Scientist: The target is a DUF6183 family protein from Actinomycetes, possibly just one domain of it: MAAGTPWAPPSRPRAGWTRRRPVRKNGRPWWTSRPSTCIRRSSPPRRRAAGGDSEAWVFRTDEEVEPDRVPALLPTLPMGCVEGLGTTGRFEIARRPADEIWSLLFATASVGSRGAHGAFGRLWAWKSLAALSDTPADASAEEVEHHVRRTTWFHFESDAEWFCNDAFTDYGIAALSPDRRRIAVLAATDTV

The starting design is a 64-residue minibinder: MKKKLSKEEIEELLKEIEWAQKELKKYKKKNPDKDSDNDIRYMFLKQFEEDKIELKKIRKEFKK

In silico complex, binder last:
């Protein structure tokens, strides 16, 4: 392909990119989306709220998603953490190395937490990385590390009303699988 | 809204922590080049040990 050729958008939205239920070529949804019970349980505890809020989703597509397209795709997905942004809402996203995602989850798990809450947060930070990288809950540490290293990670923030606008304890993580057909999302906020 | 863990929850948490420590120790033995103070897995091992100490203190309070 010639360098500098502008990318032309498709003549209609791709099925996996709608803000509502995506539609496949045969009329079925393009995404299989559902809350991940494992990822939701993996929300780290917060300094002010032992029962802080989170949402977690797994989106699967038949069409590969290029990593460079994830920033434009993510705010179109049917998630509370990106809902209602419109043209004036802030949505910031950056591709990050896996170690920064580790550090983010550790930092949020450790804030103001001691004893049982700290232990709970740190254990679930580990399990969150496993779930986001499509790794079984009982996988070995080596297995988790290999999956995490092959995953493409994004950190995002938004002005969606779902967030309480506490920048330190509010975060979004998106994980694109190596085959580029699975996007897992974890978002967390302090509801108090 | 949970403010206090039950005795059963503490025991289960201790079991999960010990499992995680075993897995991280196995990983370290297989990957000695990654054994440094700055490695997040090493930090995990240290923090889990502190967690066990605190949980065991809480468990003792239930037995009183």
């Amino acid at each position: 392909m010639a360098a500098g050729t502008p990318w032309a958008p498709p003549s209609r939205p791709r099925a996996g990119w709608t803000r509502r239920r995506p539609v496949r070529k045969n009329g079925r949804p393009w995404w299989t989306s559902r809350p991940s019970t494992c990822i939701r349980r993996s929300s780290p505890p917060r300094r002010r709220a032992a029962g802080g809020d989170s949402e977690a989703w797994v989106f699967r597509t038949d069409e590969e998603v290029e990593p460079d397209r994830v920033p434009a795709l993510l705010p179109t997905l049917p998630m509370g953490c990106v809902e209602g942004l419109g043209t004036t809402g802030r949505f910031e996203i950056a591709r990050r190395p896996a170690d920064e995602i580790w550090s983010l989850l550790f930092a949020t798990a450790s804030v103001g937490s001691r004893g049982a809450h700290g232990a709970f947060g740190r254990l679930w930070a580990w399990k969150s990385l496993a779930a986001l990288s499509d790794t079984p809950a009982d996988a070995s540490a080596e297995e988790v590390e290999h999956h995490v290293r092959r995953t493409t990670w994004f950190h995002f923030e938004s002005d969606a009303e779902w967030f309480c606008n506490d920048a330190f304890t509010d975060y979004g993580i998106a994980a694109l699988s190596p085959d580029r057909r699975r996007i897992a999302v974890l978002a967390a906020t302090d509801t108090v | 809204m949970k403010k206090k863990l039950s005795k059963e929850e503490i025991e289960e948490l201790l079991k999960e922590i010990e499992w995680a420590q075993k897995e991280l120790k196995k990983y370290k033995k297989k990957n000695p080049d990654k054994d440094s103070d700055n490695d997040i897995r090493y930090m995990f091992l240290k923090q889990f040990e502190e967690d066990k100490i605190e949980l065991k203190k809480i468990r003792k309070e239930f037995k009183k």

How does it sit?

Colleague: Its two helices lie against a mostly helical surface, covering the target's Trp102, Phe106, Phe120, Leu123 and Trp126 and forming salt bridges with its Arg122, Lys127, Glu142 and Glu145. All structures and binding effects here are computed, not measured.

Scientist: In the binder's first helix, Tyr27 rests on the target's Ala141, Glu142 and Glu145. Is Y27H expected to increase affinity?

Colleague: No, a decrease is expected, and no reliable pose emerges. The smaller histidine ring may cover that patch less well.

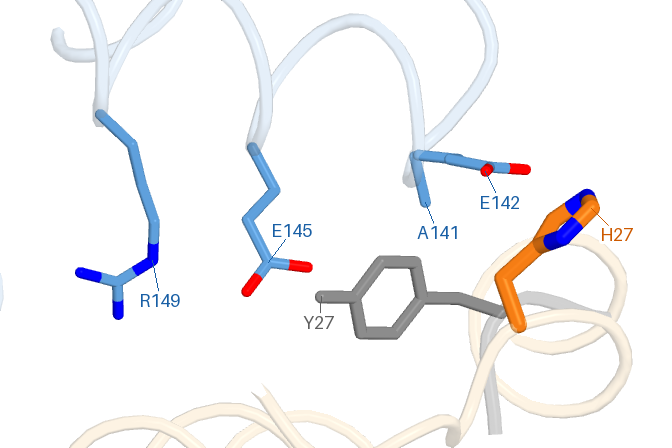
Y27H near Ala141, Glu142 and Glu145, with the old side chain gray, the new one orange and target residues blue. Throughout, dashed lines are the polar contacts of just the one model drawn; the text goes by what most predictions agree on, which may be fewer bonds.

Scientist: Y27W/D51E changes that tyrosine along with Asp51, in the second helix, which touches the target's Ala119 and pairs with its Arg122. Your verdict?

Colleague: Very unfavourable; predicted binding falls sharply. The binder has no dependable placement, and this design alone cannot separate the two swaps.

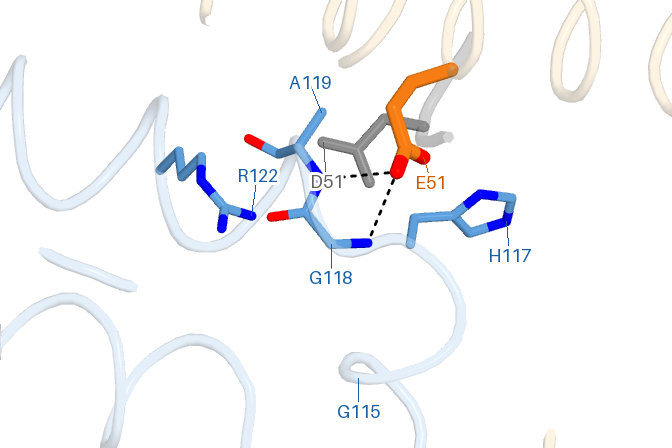
D51E near the target's Ala119 and Arg122.

Scientist: Leu13, in the first helix, lies against the target's Phe120. Is L13G a stronger or weaker binder than the parent sequence?

Colleague: Stronger, by prediction, so it is carried forward. Glycine only grazes the target's Phe120 and Leu123, but the binder's Leu5 now reaches Phe120, its Lys3 makes a backbone hydrogen bond with target His117, and its Arg41 pairs with target Asp99. Glycine usually destabilises a helix, but removing bulk may let this one settle differently.

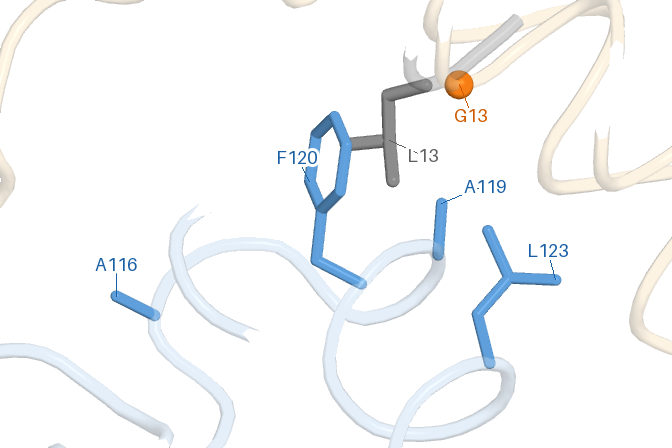
L13G near the target's Phe120 and Leu123.

Scientist: Next door, Glu12 has no lasting contact with the target. Tighter or looser after E12F?

Colleague: Neither, really, in the prediction, so the parent sequence stays. The ring merely brushes the target's Phe120, probably burying too little to matter, while the binder's Lys3 and Leu5 lose their contacts with His117 and its Leu5 gains one with Ala116.

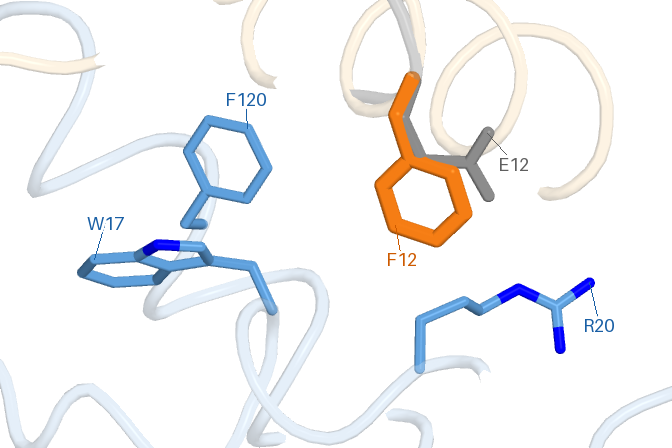
E12F near the target's Phe120, with the old binder overlaid on the new pose.

Scientist: Back to Asp51, beside the target's Ala119 and Arg122. Which direction does binding move with D51E alone?

Colleague: Steeply downward in the model, with no trustworthy pose. The charge is unchanged, so the extra methylene may crowd the site or misplace the carboxylate. This swap could account for the earlier pair's drop, leaving Y27W unresolved.

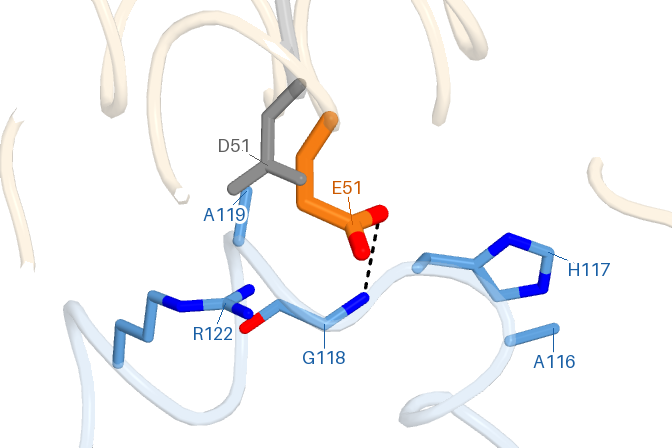
D51E near the target's Gly118, Ala119 and Arg122.

Scientist: D51R replaces the same salt-bridging aspartate. Predict the shift in affinity.

Colleague: Downward; affinity likely drops a long way, and the pose is uncertain. Arginine would set a long, positive side chain against the target's Arg122. Both size and charge seem to matter here.

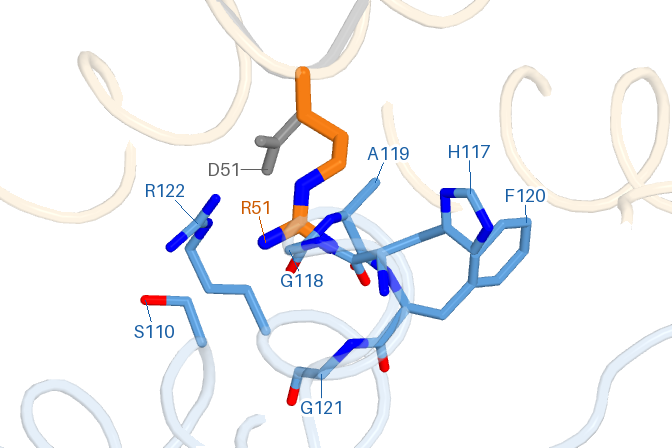
D51R overlaid on the parent pose, near the target's Ala119 and Arg122.

Scientist: Glu16, in the first helix, leans on the target's Leu123 and forms a salt bridge with its Lys127. Is E16Y expected to increase affinity?

Colleague: No, a large decrease is expected, without a convincing pose. Tyrosine offers packing surface but no negative charge for the lysine, which may be the cost.

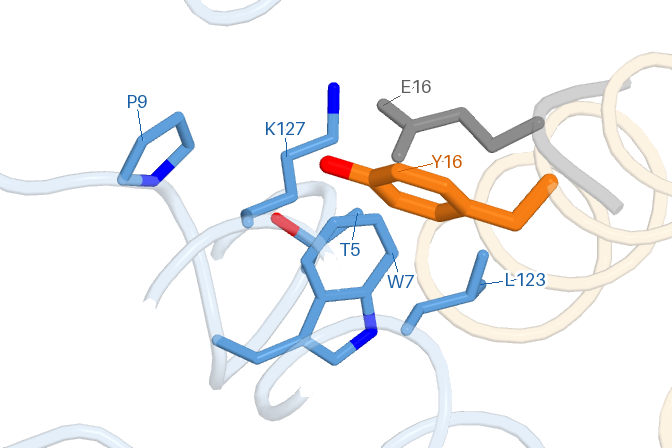
E16Y overlaid on the parent pose, near the target's Leu123 and Lys127.

Scientist: Further along, Glu23 touches the target's Ser140 and hydrogen-bonds to the backbone of its Ala141. What verdict for E23K?

Colleague: Strongly unfavourable; modelled binding goes down and the placement becomes unclear. A carboxylate can accept a hydrogen bond from a backbone amide at the start of a helix, whereas lysine cannot, which may explain it.

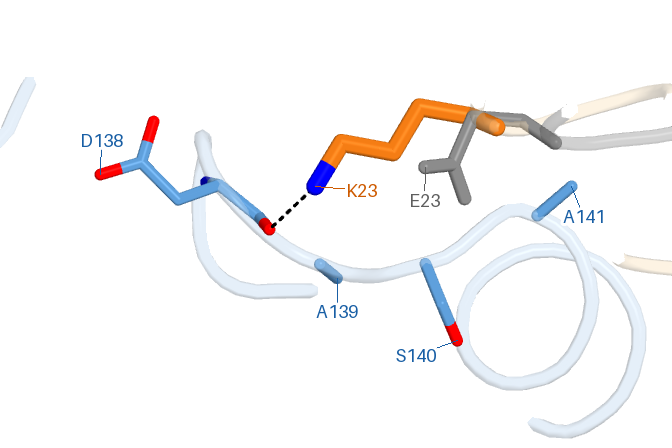
E23K near the target's Asp138, Ser140 and Ala141.

Scientist: Leu55, in the second helix, now sits against the target's Ala119 and Phe120. Is L55Y stronger or weaker than the parent sequence?

Colleague: Predicted to be much weaker, with no settled pose. A rigid ring with a polar tip may not fit the nonpolar space that leucine fills.

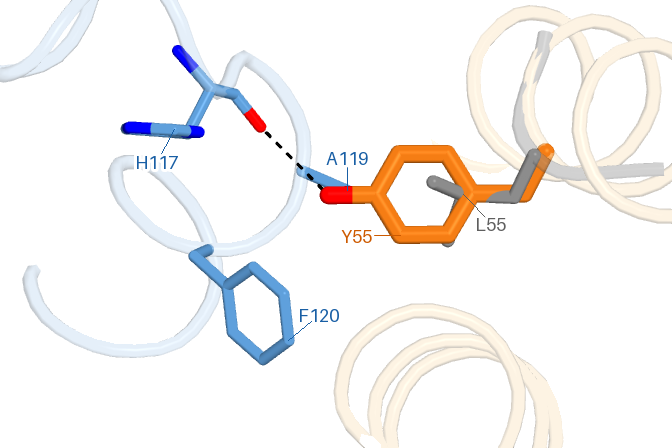
L55Y near the target's Ala119 and Phe120.

Scientist: The binder's Arg41 bridges to the target's Asp99 and Glu145, and its Asp51 to Arg122. Tighter or looser after R41E/D51I?

Colleague: Far looser, the model says, and it finds no reliable arrangement. Glutamate would face two acids, and isoleucine cannot pair with arginine. Either could hurt, and their shares are unknown.

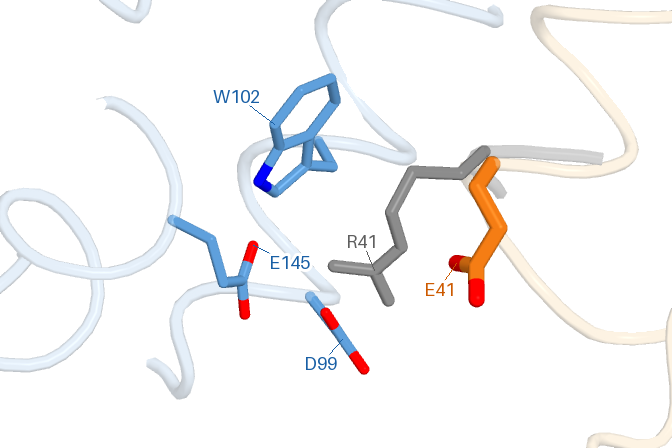
R41E overlaid on the parent pose, near the target's Asp99, Trp102 and Glu145.

Scientist: Take Glu16 again, with its Leu123 and Lys127 contacts on the target. Which way does binding move with E16V?

Colleague: Sharply downward, as computed, with the pose in doubt. Small valine and large tyrosine both lack the charge, which points to the salt bridge more than to size.

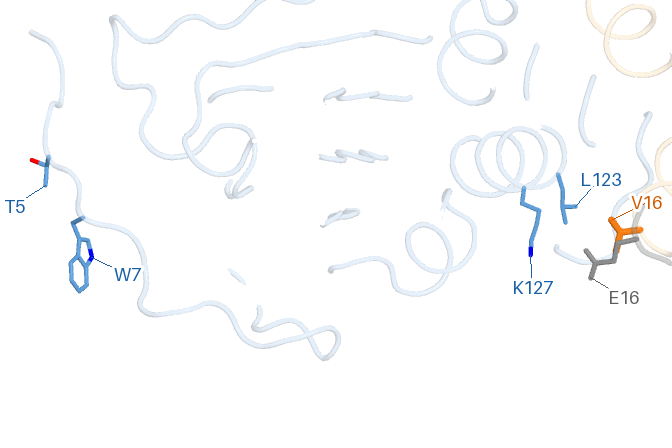
E16V near the target's Leu123 and Lys127.

Scientist: Phe48, in the second helix, lies across the target's Arg122 and Leu123. Predict the shift with F48Y.

Colleague: Downward; affinity likely falls a great deal, and no credible pose remains. Only a hydroxyl is added, so perhaps it lacks room or would be buried without a hydrogen-bond partner.

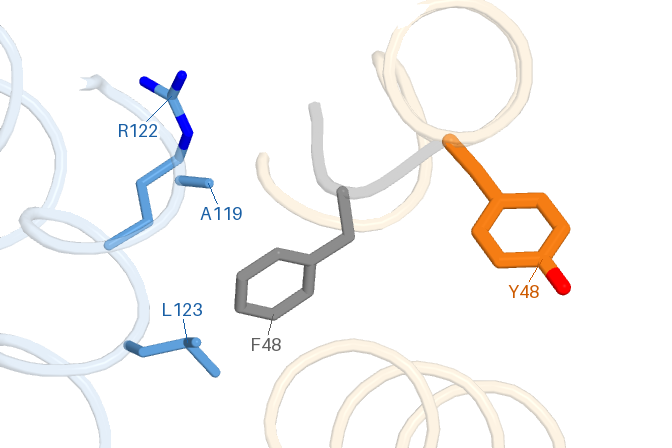
F48Y overlaid on the parent pose, near the target's Ala119, Arg122 and Leu123.

Scientist: Lys2, in the binder's opening loop, skims the target's His117, while Leu24, in the first helix, rests on its Trp126. Is K2R/L24I expected to increase affinity?

Colleague: No; no real change is expected, so neither swap is kept. Arginine settles against the target's Ala49 and His117, and isoleucine still meets Trp126, but the binder's Lys3 and Leu5 lose hold of His117. The swaps may be harmless or may cancel.

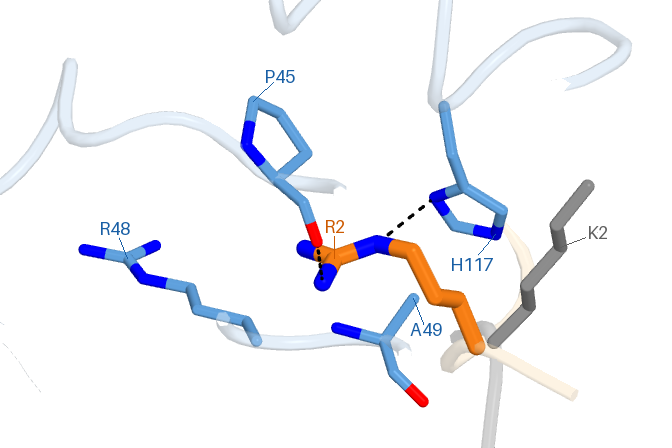
K2R near the target's Ala49 and His117, with the old binder overlaid on the new pose.

Scientist: In that same loop, Leu5 contacts the target's His117 and Phe120. Your verdict on L5N?

Colleague: Favourable; predicted binding goes up, and this becomes the parent sequence. Asparagine hardly reaches Phe120 and the binder's Lys3 loses its hydrogen bond, but its Ile10 now packs against Phe120. That rearrangement may help, though the contacts don't clearly explain the gain.

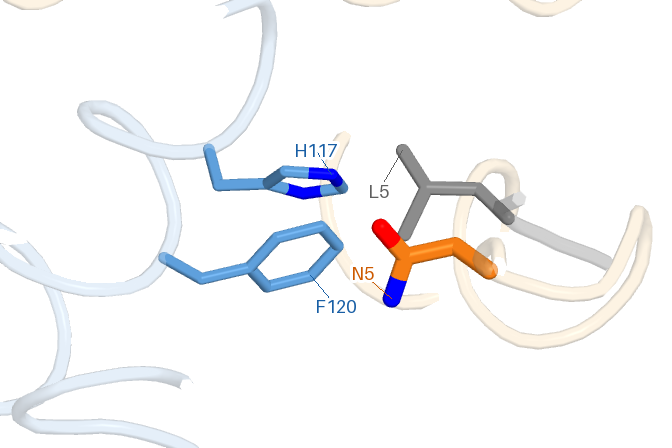
L5N near the target's His117 and Phe120.

Scientist: Ala20, in the first helix, touches the target's Trp126, and Glu54, in the second, its Gly115. Is A20I/E54T stronger or weaker than the parent sequence?

Colleague: Stronger in the prediction, so both swaps are kept. Each position retains its partner. The binder's Arg41 also gains contact with the target's Trp102, while its Phe44 loses Arg122. Isoleucine could cover more of the tryptophan, and compact threonine could suit the glycine, but neither can be credited alone.

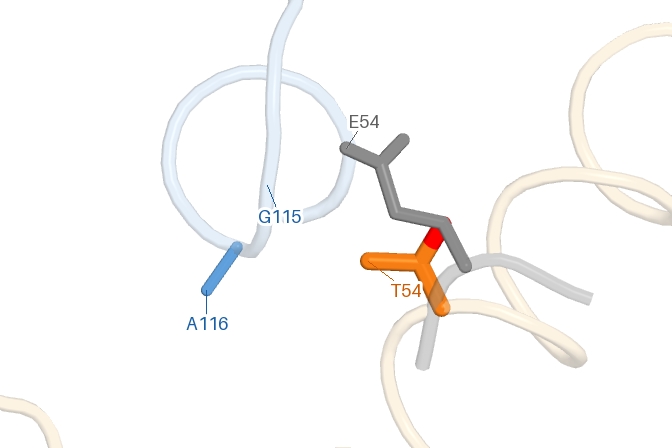
E54T near the target's Gly115 and Ala116.

Scientist: On this parent sequence, Glu16 still meets the target's Leu123 and pairs with Lys127. Tighter or looser after E16Y now?

Colleague: Looser by prediction, though less drastically than before, and it is not kept. This time there is a pose: tyrosine lies against the target's Leu123 and Lys127 and hydrogen-bonds to the backbone of its Ala137. Those contacts apparently don't repay the lost salt bridge.

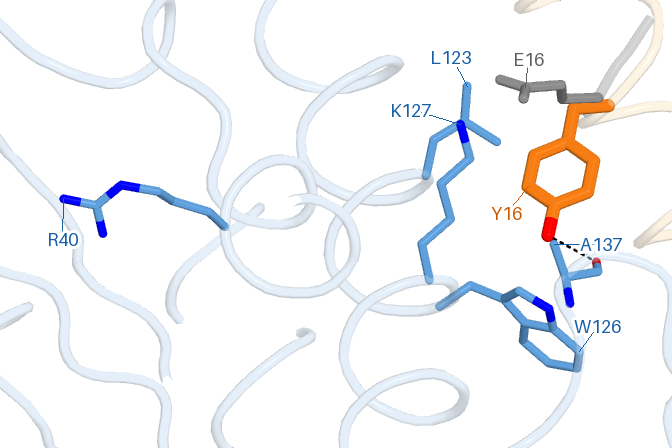
E16Y near the target's Leu123, Lys127 and Ala137.

Scientist: Ile10, early in the first helix, rests on the target's Phe120. Which direction does binding move with I10L?

Colleague: Far downward in the model, leaving no dependable pose. The two residues are equal in size and similarly hydrophobic, so the position of the branch may matter, but there are no contacts to confirm that.

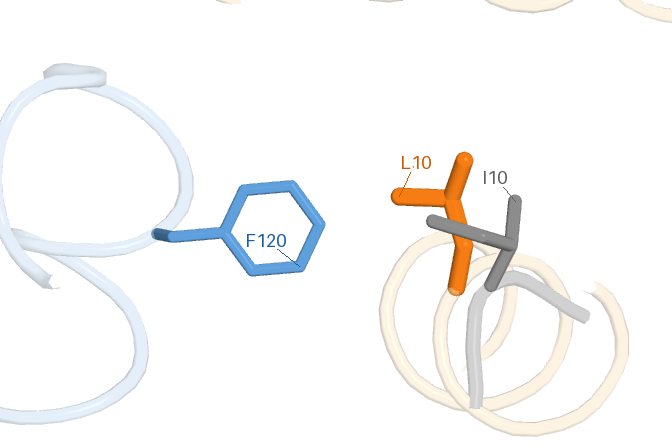
I10L near the target's Phe120.

Scientist: Asn5, in the opening loop, now lies against the target's Phe120. Predict the shift with N5F.

Colleague: Upward; affinity likely rises, and the swap is kept. Phenylalanine spans the target's Ala116, His117 and Phe120, plausibly burying more surface among those rings. Since asparagine is itself predicted to beat leucine here, hydrophobicity alone is not the explanation; shape and loop placement probably count too.

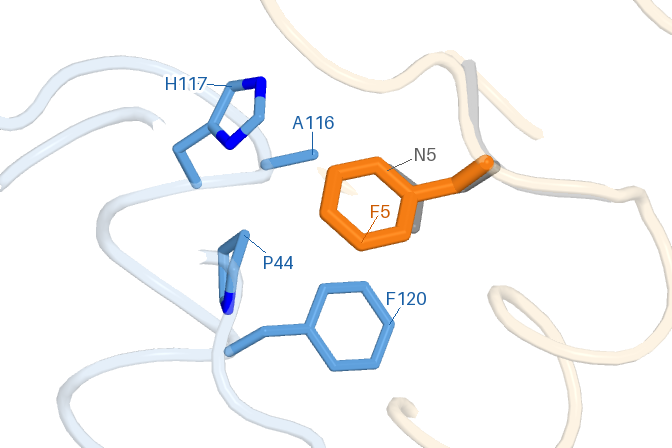
N5F near the target's Ala116, His117 and Phe120.

Scientist: Which design comes out best overall?

Colleague: That one, L5F/L13G/A20I/E54T relative to the start. It has a confidently modelled interface and is predicted to bind far better than the starting design.

Its sequence is: MKKKFSKEEIEEGLKEIEWIQKELKKYKKKNPDKDSDNDIRYMFLKQFEEDKITLKKIRKEFKK

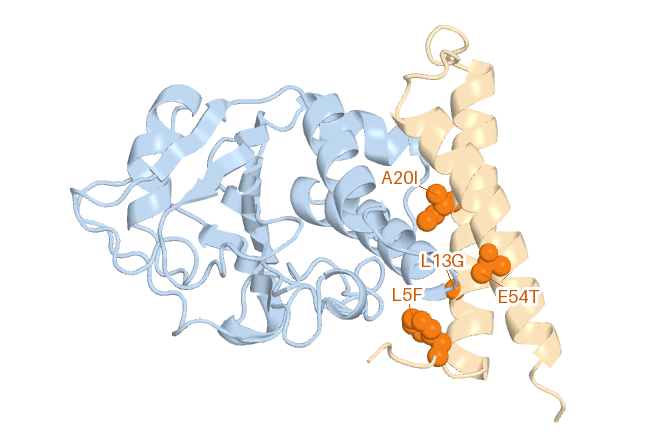
The final complex, with the target pale blue, the binder pale orange and side chains that differ from the start as orange spheres.

Scientist: So what does this target want from a binder?

Colleague: The predictions favour closely fitted nonpolar packing with well-placed charges. Around the target's Phe120, they favour the binder's Phe5, Ile10 and Leu55, with tiny Gly13 apparently leaving room. The binder's Phe48 covers the target's Arg122 and Leu123, and its Tyr27 lies along Ala141, Glu142 and Glu145. Its Ile20, Leu24, Ile40 and Phe44 cover the patch formed by the target's Trp102, Phe106 and Trp126, although their separate contributions are unknown, and Ile20 is supported only together with Thr54.

Among the binder's charges, they favour short, acidic Asp51 for the target's Arg122, Glu16 for its Lys127, and Glu23 beside its Ser140 and Ala141. Binder Arg41 suits the target's Asp99 and Glu145, though it is never swapped alone.

They argue against removing or reversing those charges, putting histidine at binder position 27 or tyrosine at 48 or 55, and assuming that a conservative swap is safe: D51E, F48Y and I10L each bring a large predicted loss.